Minibinder variants against an ImmA/IrrE family metallo-endopeptidase

The target is an ImmA/IrrE family metallo-endopeptidase from Selenomonas.

Target sequence: MDIRKKVQQLIRRHGTNNPERLARTMGINVIYIDLGGSVYGTYLKYKRVKTILIDAERTPEHLRRFVLAHELGHAVCTPDANTSWISAYTLALNTDRIEREANTFAVELLLPDSFIRENEGCSIYQLARLRGVPEGLVELKGIA

Starting binder: MSLADLLPPDVTEAELRSLLRVIQPYSDQVEEASRQYEEADADMSDEEVRREFRGAAIIQGNPAAELLYKLLEVARRYRALQ

All structures and binding effects described here are computed, not measured.

Q: How does the starting binder respond to V22→T + M44→E + Q60→L + A64→G?

A: It is predicted to bind worse, so the starting design stays. Originally, binder V22 rests on target I33, while the other mutated residues only graze the target. The variant has no reliable modelled placement, so its contacts cannot show which mutation is responsible.

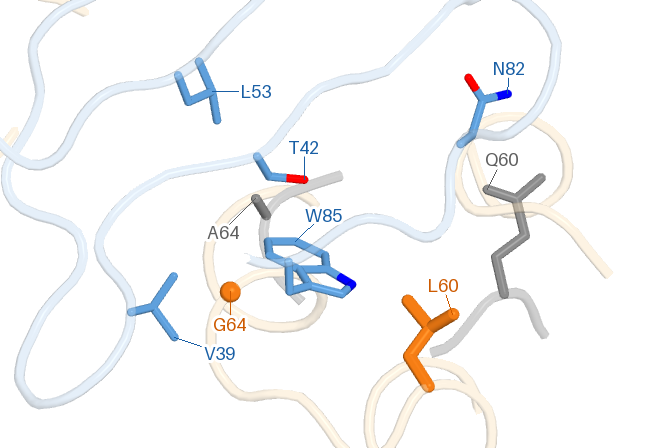
Binder A64→G + Q60→L near target T42, L53 and N82, with old side chains gray, new ones orange and target residues blue. Here and below, any dashes link polar atoms that lie close in one sampled model; the discussion ignores those that don't recur across predictions.

Q: What does V22→T + E73→Q do?

A: This variant is predicted to bind far better and becomes the best design so far. In helix 1, binder T22 keeps valine's branched shape and its contact with target I33, while adding a hydroxyl. Position 73 makes no lasting contact before or after. Binder Y26 gains target Y32, while binder V30 and L67 lose target I31 and L35, respectively. The binder may sit differently, but neither mutation can take sole credit.

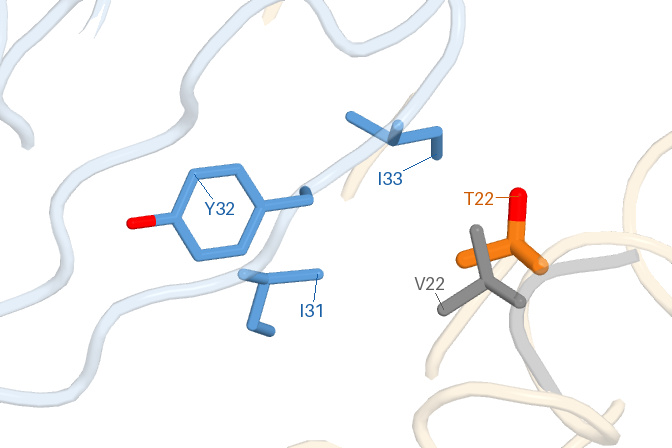
Binder V22→T beside target I31, Y32 and I33.

Q: How does Q36→N + A40→W + Q60→I + G61→L fare?

A: It underperforms badly in silico and is dropped. Beforehand, binder Q36 hydrogen-bonds to target N29, binder A40 has a backbone hydrogen bond with target K47, and binder Q60 bonds to the backbone of target K45. Asparagine may be too short or tryptophan too bulky, but the new complex is too uncertain to tell.

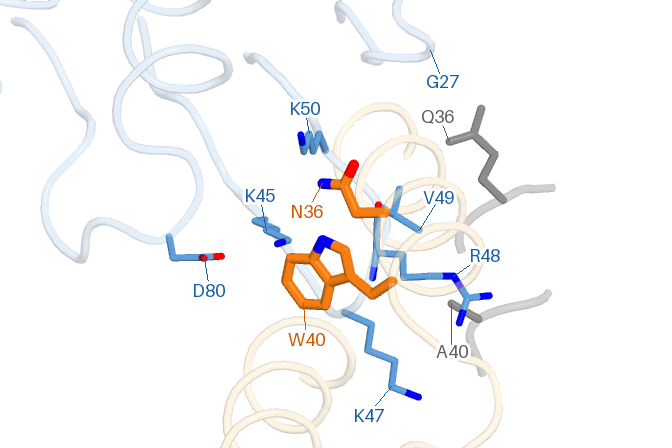
Binder Q36→N + A40→W laid onto the earlier design's pose, near target K47, R48 and V49.

Q: What follows from A33→L + I58→S + Q60→L + E66→Y?

A: Predicted binding is much worse, and none of these is kept. Binder L33 extends alanine's contact with target N29 to I31 and T51, but binder L71 loses target I31. Binder L60 gives up the hydrogen bond to the target K45 backbone and lies against target N82. Positions 58 and 66 stay off the interface. Leucine at 33 may crowd the existing packing, though its effect is not isolated.

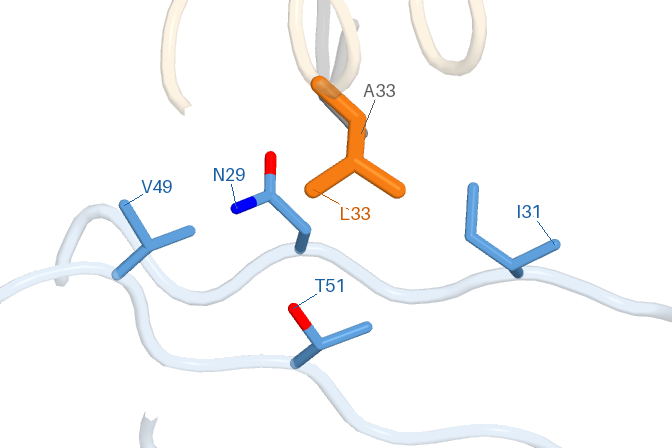
Binder A33→L with target N29, I31, V49 and T51.

Q: And Q36→Y + E52→V?

A: The pair is predicted to bind far worse and is set aside. It replaces binder Q36, which bonds to target N29 and leans on target V49, and binder E52, which lies against target Y46. Tyrosine may be unable to mimic glutamine's flexible amide, but there is no dependable structure to check.

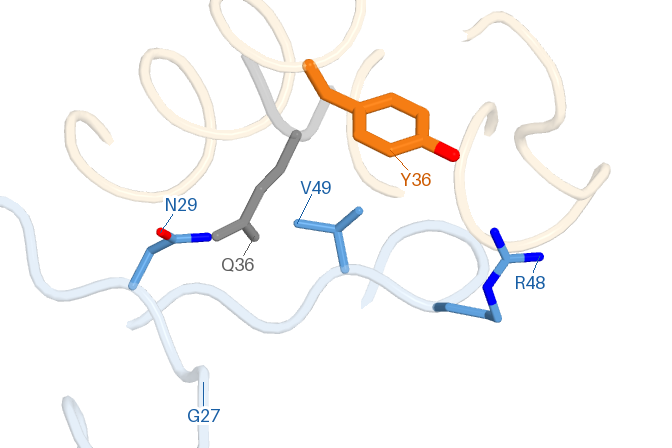
Binder Q36→Y laid onto the earlier design's pose, near target N29, R48 and V49.

Q: What is the effect of D41→Y + F53→Y?

A: The variant underperforms by a wide margin in silico and is discarded. Binder D41 touches and hydrogen-bonds to target Y46 and forms a salt bridge with target K47, while binder F53 also meets that tyrosine. The variant's placement is unresolved. Tyrosine at 41 removes the negative charge and adds bulk, either of which could hurt.

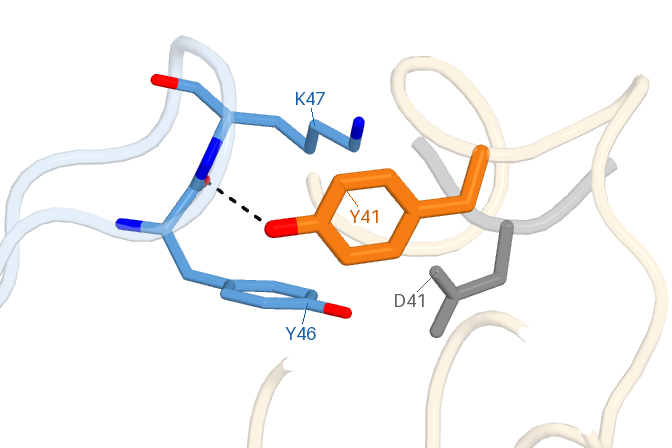
Binder D41→Y beside target Y46 and K47.

Q: What happens with N62→T alone?

A: Predicted binding is essentially unchanged, and N62 stays. This binder loop residue trades a hydrogen bond to target T42 for packing against target W85. One interaction plausibly compensates for the other.

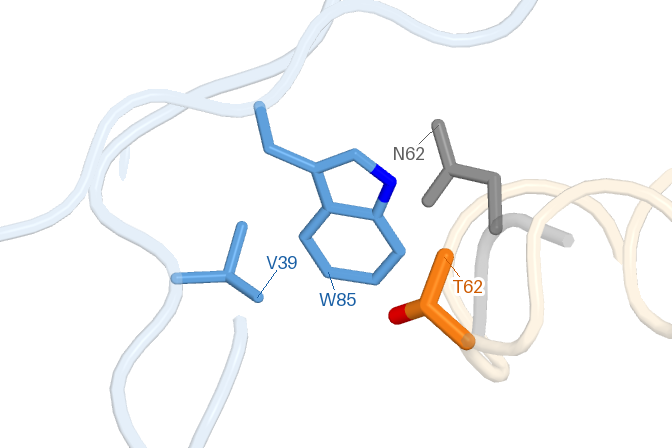
Binder N62→T near target V39 and W85, with the old binder laid onto the new pose.

Q: How does A56→M + Q60→R compare?

A: It outperforms the best design so far in silico, and both mutations carry forward. In helix 3, binder A56 hardly reaches target Y46, whereas M56 settles against it. A long, flexible, nonpolar side chain plausibly suits that aromatic ring. Binder R60 loses glutamine's bond to the target K45 backbone and only brushes target D80, N82 and T83. Binder L68 also loses target T51.

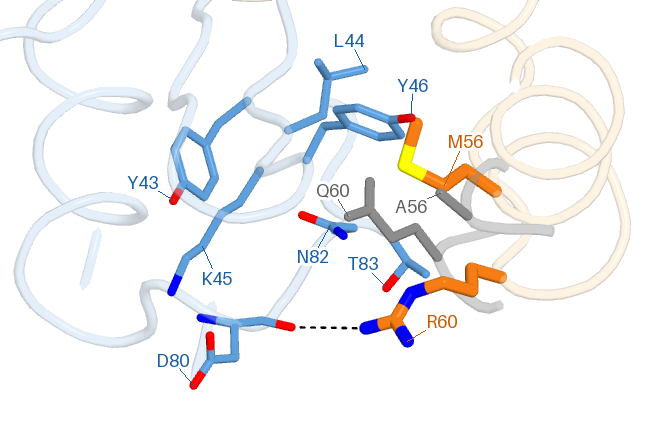
Binder A56→M + Q60→R with target K45, Y46, D80, N82 and T83.

Q: What about E15→F + A33→V + D41→T + P63→R?

A: This set is predicted to bind worse and is not kept. Binder F15 picks up target I33, binder V33 adds target I31, and binder S18 and R21 engage target D34. Position 63 stays on target W85. However, binder T41 merely touches target Y46, losing the hydrogen bond and the salt bridge to target K47. Binder N62, L67 and L68 also lose target T42, I33 and L53, respectively. These losses appear to outweigh the gains.

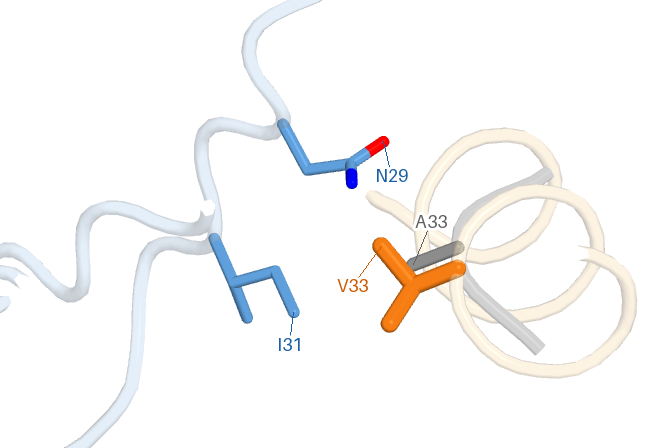
Binder A33→V beside target N29 and I31.

Q: Where does Y37→F + L68→Y land?

A: It is predicted to bind far worse, so both mutations are dropped. Binder F37 still contacts target Y46 and V49 but lacks the hydroxyl that bonded to target T51. Binder Y68 takes over that bond and spreads from target L53 onto I31, L44 and T51. The contacts look richer, so they do not explain the result.

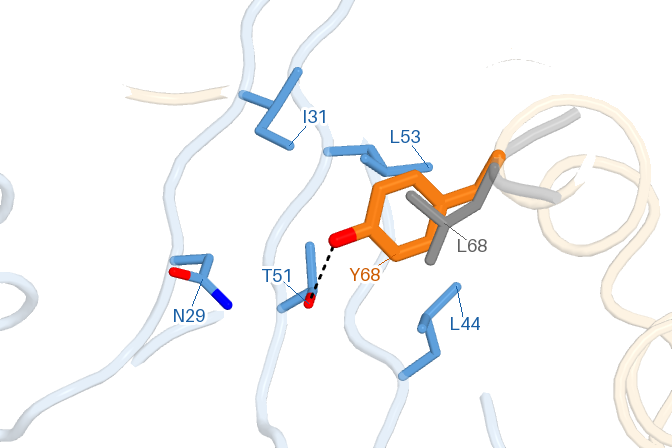
Binder L68→Y among target I31, L44, T51 and L53.

Q: What does R60→Q do by itself?

A: It performs about equally in silico, so R60 stays. Binder Q60 hydrogen-bonds to target N82, which arginine only skims. Because this variant retains M56 with the original glutamine, it points to A56→M as the source of that pair's earlier gain.

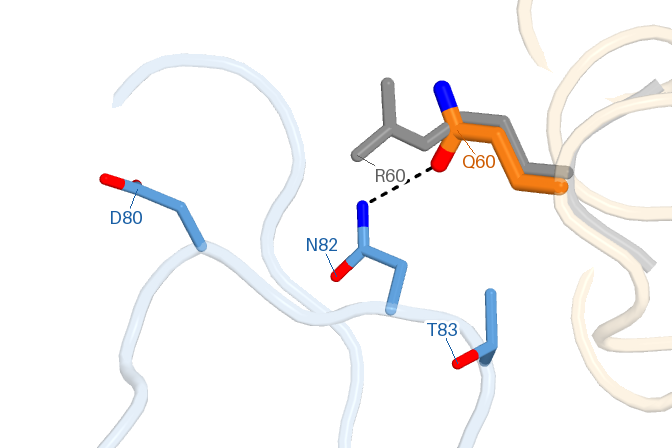
Binder R60→Q near target D80, N82 and T83.

Q: How does the binder take D41→R + F53→R?

A: Predicted binding falls sharply, and the variant is dropped. Binder R41 still touches target Y46 but loses aspartate's polar links, and its positive charge may repel target K47. Binder R53 has no lasting contact where phenylalanine met target Y46. Binder M56 also leaves that ring, and binder A40 loses its backbone bond with target K47, suggesting that the whole patch loosens.

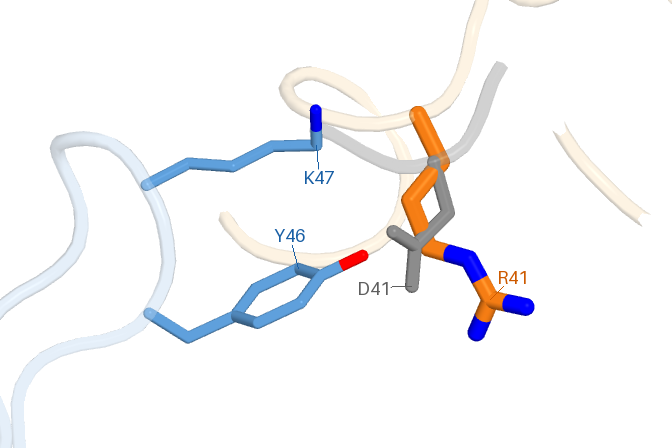
Binder D41→R beside target Y46 and K47.

Q: What comes of F53→K + M56→I + G61→M + L67→M?

A: In silico, it underperforms heavily and goes no further. Before the change, binder F53 and M56 sit against target Y46, binder G61 has a backbone hydrogen bond with target W85, and binder L67 contacts target I33. Poorer nonpolar packing around target Y46 is one possible cause, but no trustworthy arrangement emerges for the variant.

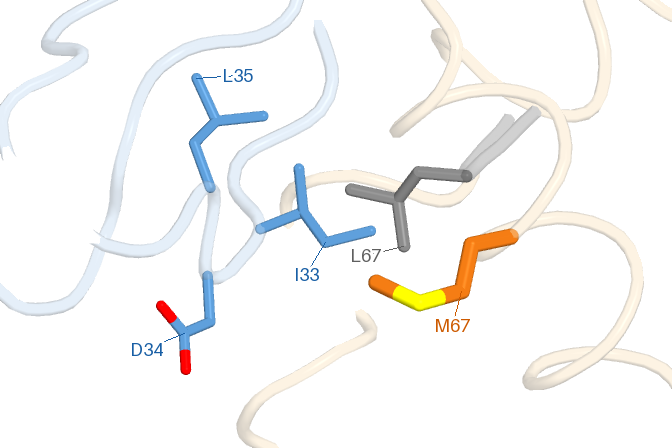
Binder L67→M laid onto the earlier design's pose, near target I33, D34 and L35.

Q: What is the result of P25→R?

A: The variant is predicted to bind better and becomes the best design so far. Neither residue at binder position 25 holds a target contact, so the effect is probably indirect. Proline constrains the backbone, and replacing it may let helix 1 adjust. Consistent with this, binder T22 gains a hydrogen bond to the backbone of target Y32. Binder L68 also shifts from target L53 to T51.

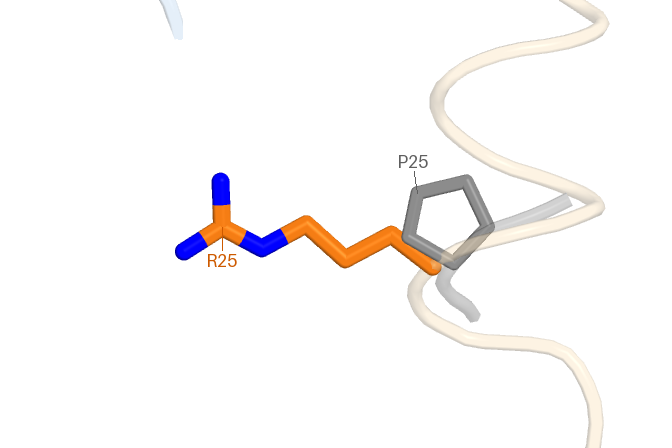
Binder P25→R, with no target residue close enough to be drawn.

Q: How does M44→E + Y78→R turn out?

A: Binding is predicted to be much worse, and the pair is left behind. Binder M44 only grazes target Y46 and K47, and binder Y78 has no persistent contact, so the old contacts offer little explanation. Neither variant containing M44→E can be placed reliably on the target, which casts suspicion on that mutation without isolating it.

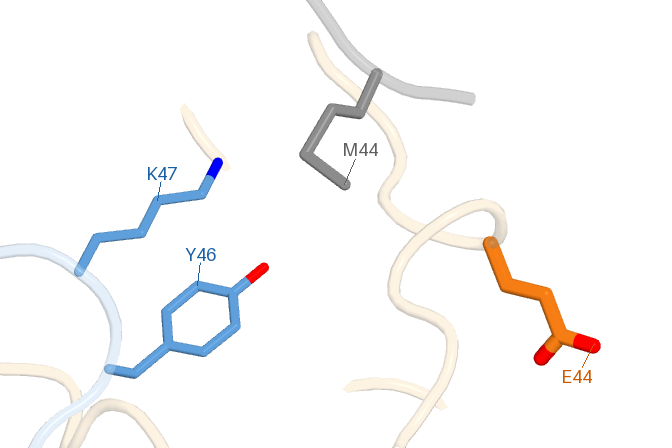
Binder M44→E laid onto the earlier design's pose, near target Y46 and K47.

Q: What does S27→P + R60→Q + A64→G + L67→V give?

A: It outperforms the best design so far in silico and is kept. Binder Q60 touches and hydrogen-bonds to target N82, where arginine had no stable partner. Binder G64 gives up alanine's contact with target W85, binder V67 stays on target I33, and position 27 remains off the interface. Binder L19, A40 and N62 gain packing against target I33, Y46 and N82, respectively. Smaller side chains may let helix 4 settle closer, but the credit belongs to the set.

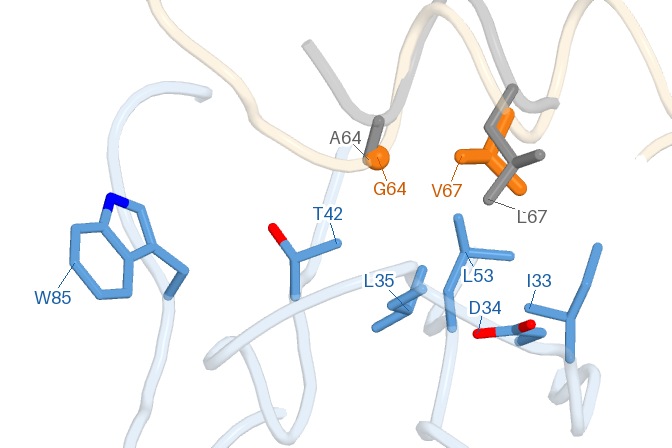
Binder A64→G + L67→V with target I33, L35, T42, L53 and W85.

This last variant is the best overall and is predicted to bind far better than the start. It carries V22→T + P25→R + S27→P + A56→M + A64→G + L67→V + E73→Q.

Final binder: MSLADLLPPDVTEAELRSLLRTIQRYPDQVEEASRQYEEADADMSDEEVRREFRGMAIIQGNPGAEVLYKLLQVARRYRALQ

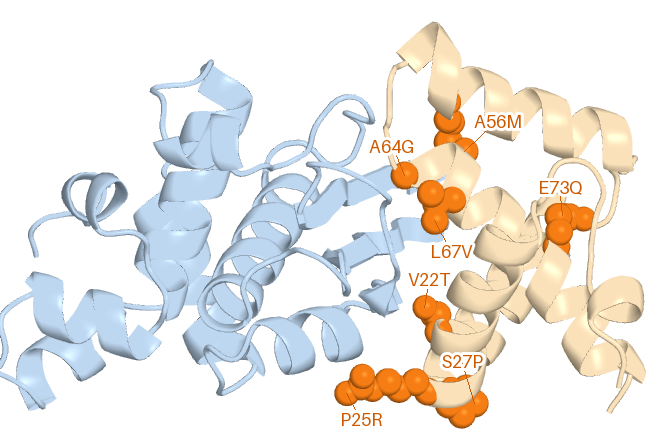
The whole final complex, with the target pale blue, the binder pale orange and side chains that differ from the start as orange spheres.

The predictions favor a binder that surrounds target Y46, using aromatic Y37 and F53, flexible M56, small A40 and a hydrogen-bonding aspartate at 41. On the nonpolar strand surface of target I31, I33, L44 and L53, they favor aliphatic side chains at binder 19, 67, 68 and 71. Polar groups complete the interface, with binder T22, Q36, Y37 and N62 bonding to the target's Y32 backbone, N29, T51 and T42, respectively. Binder position 60 accepts glutamine or arginine, and 62 tolerates threonine.

In the binder, the predictions favor arginine over proline at 25. With less certainty, since these mutations come in combinations, they argue against replacing Q36 or D41, placing a positive charge at 53 or glutamate at 44, enlarging A33, and pairing F37 with Y68.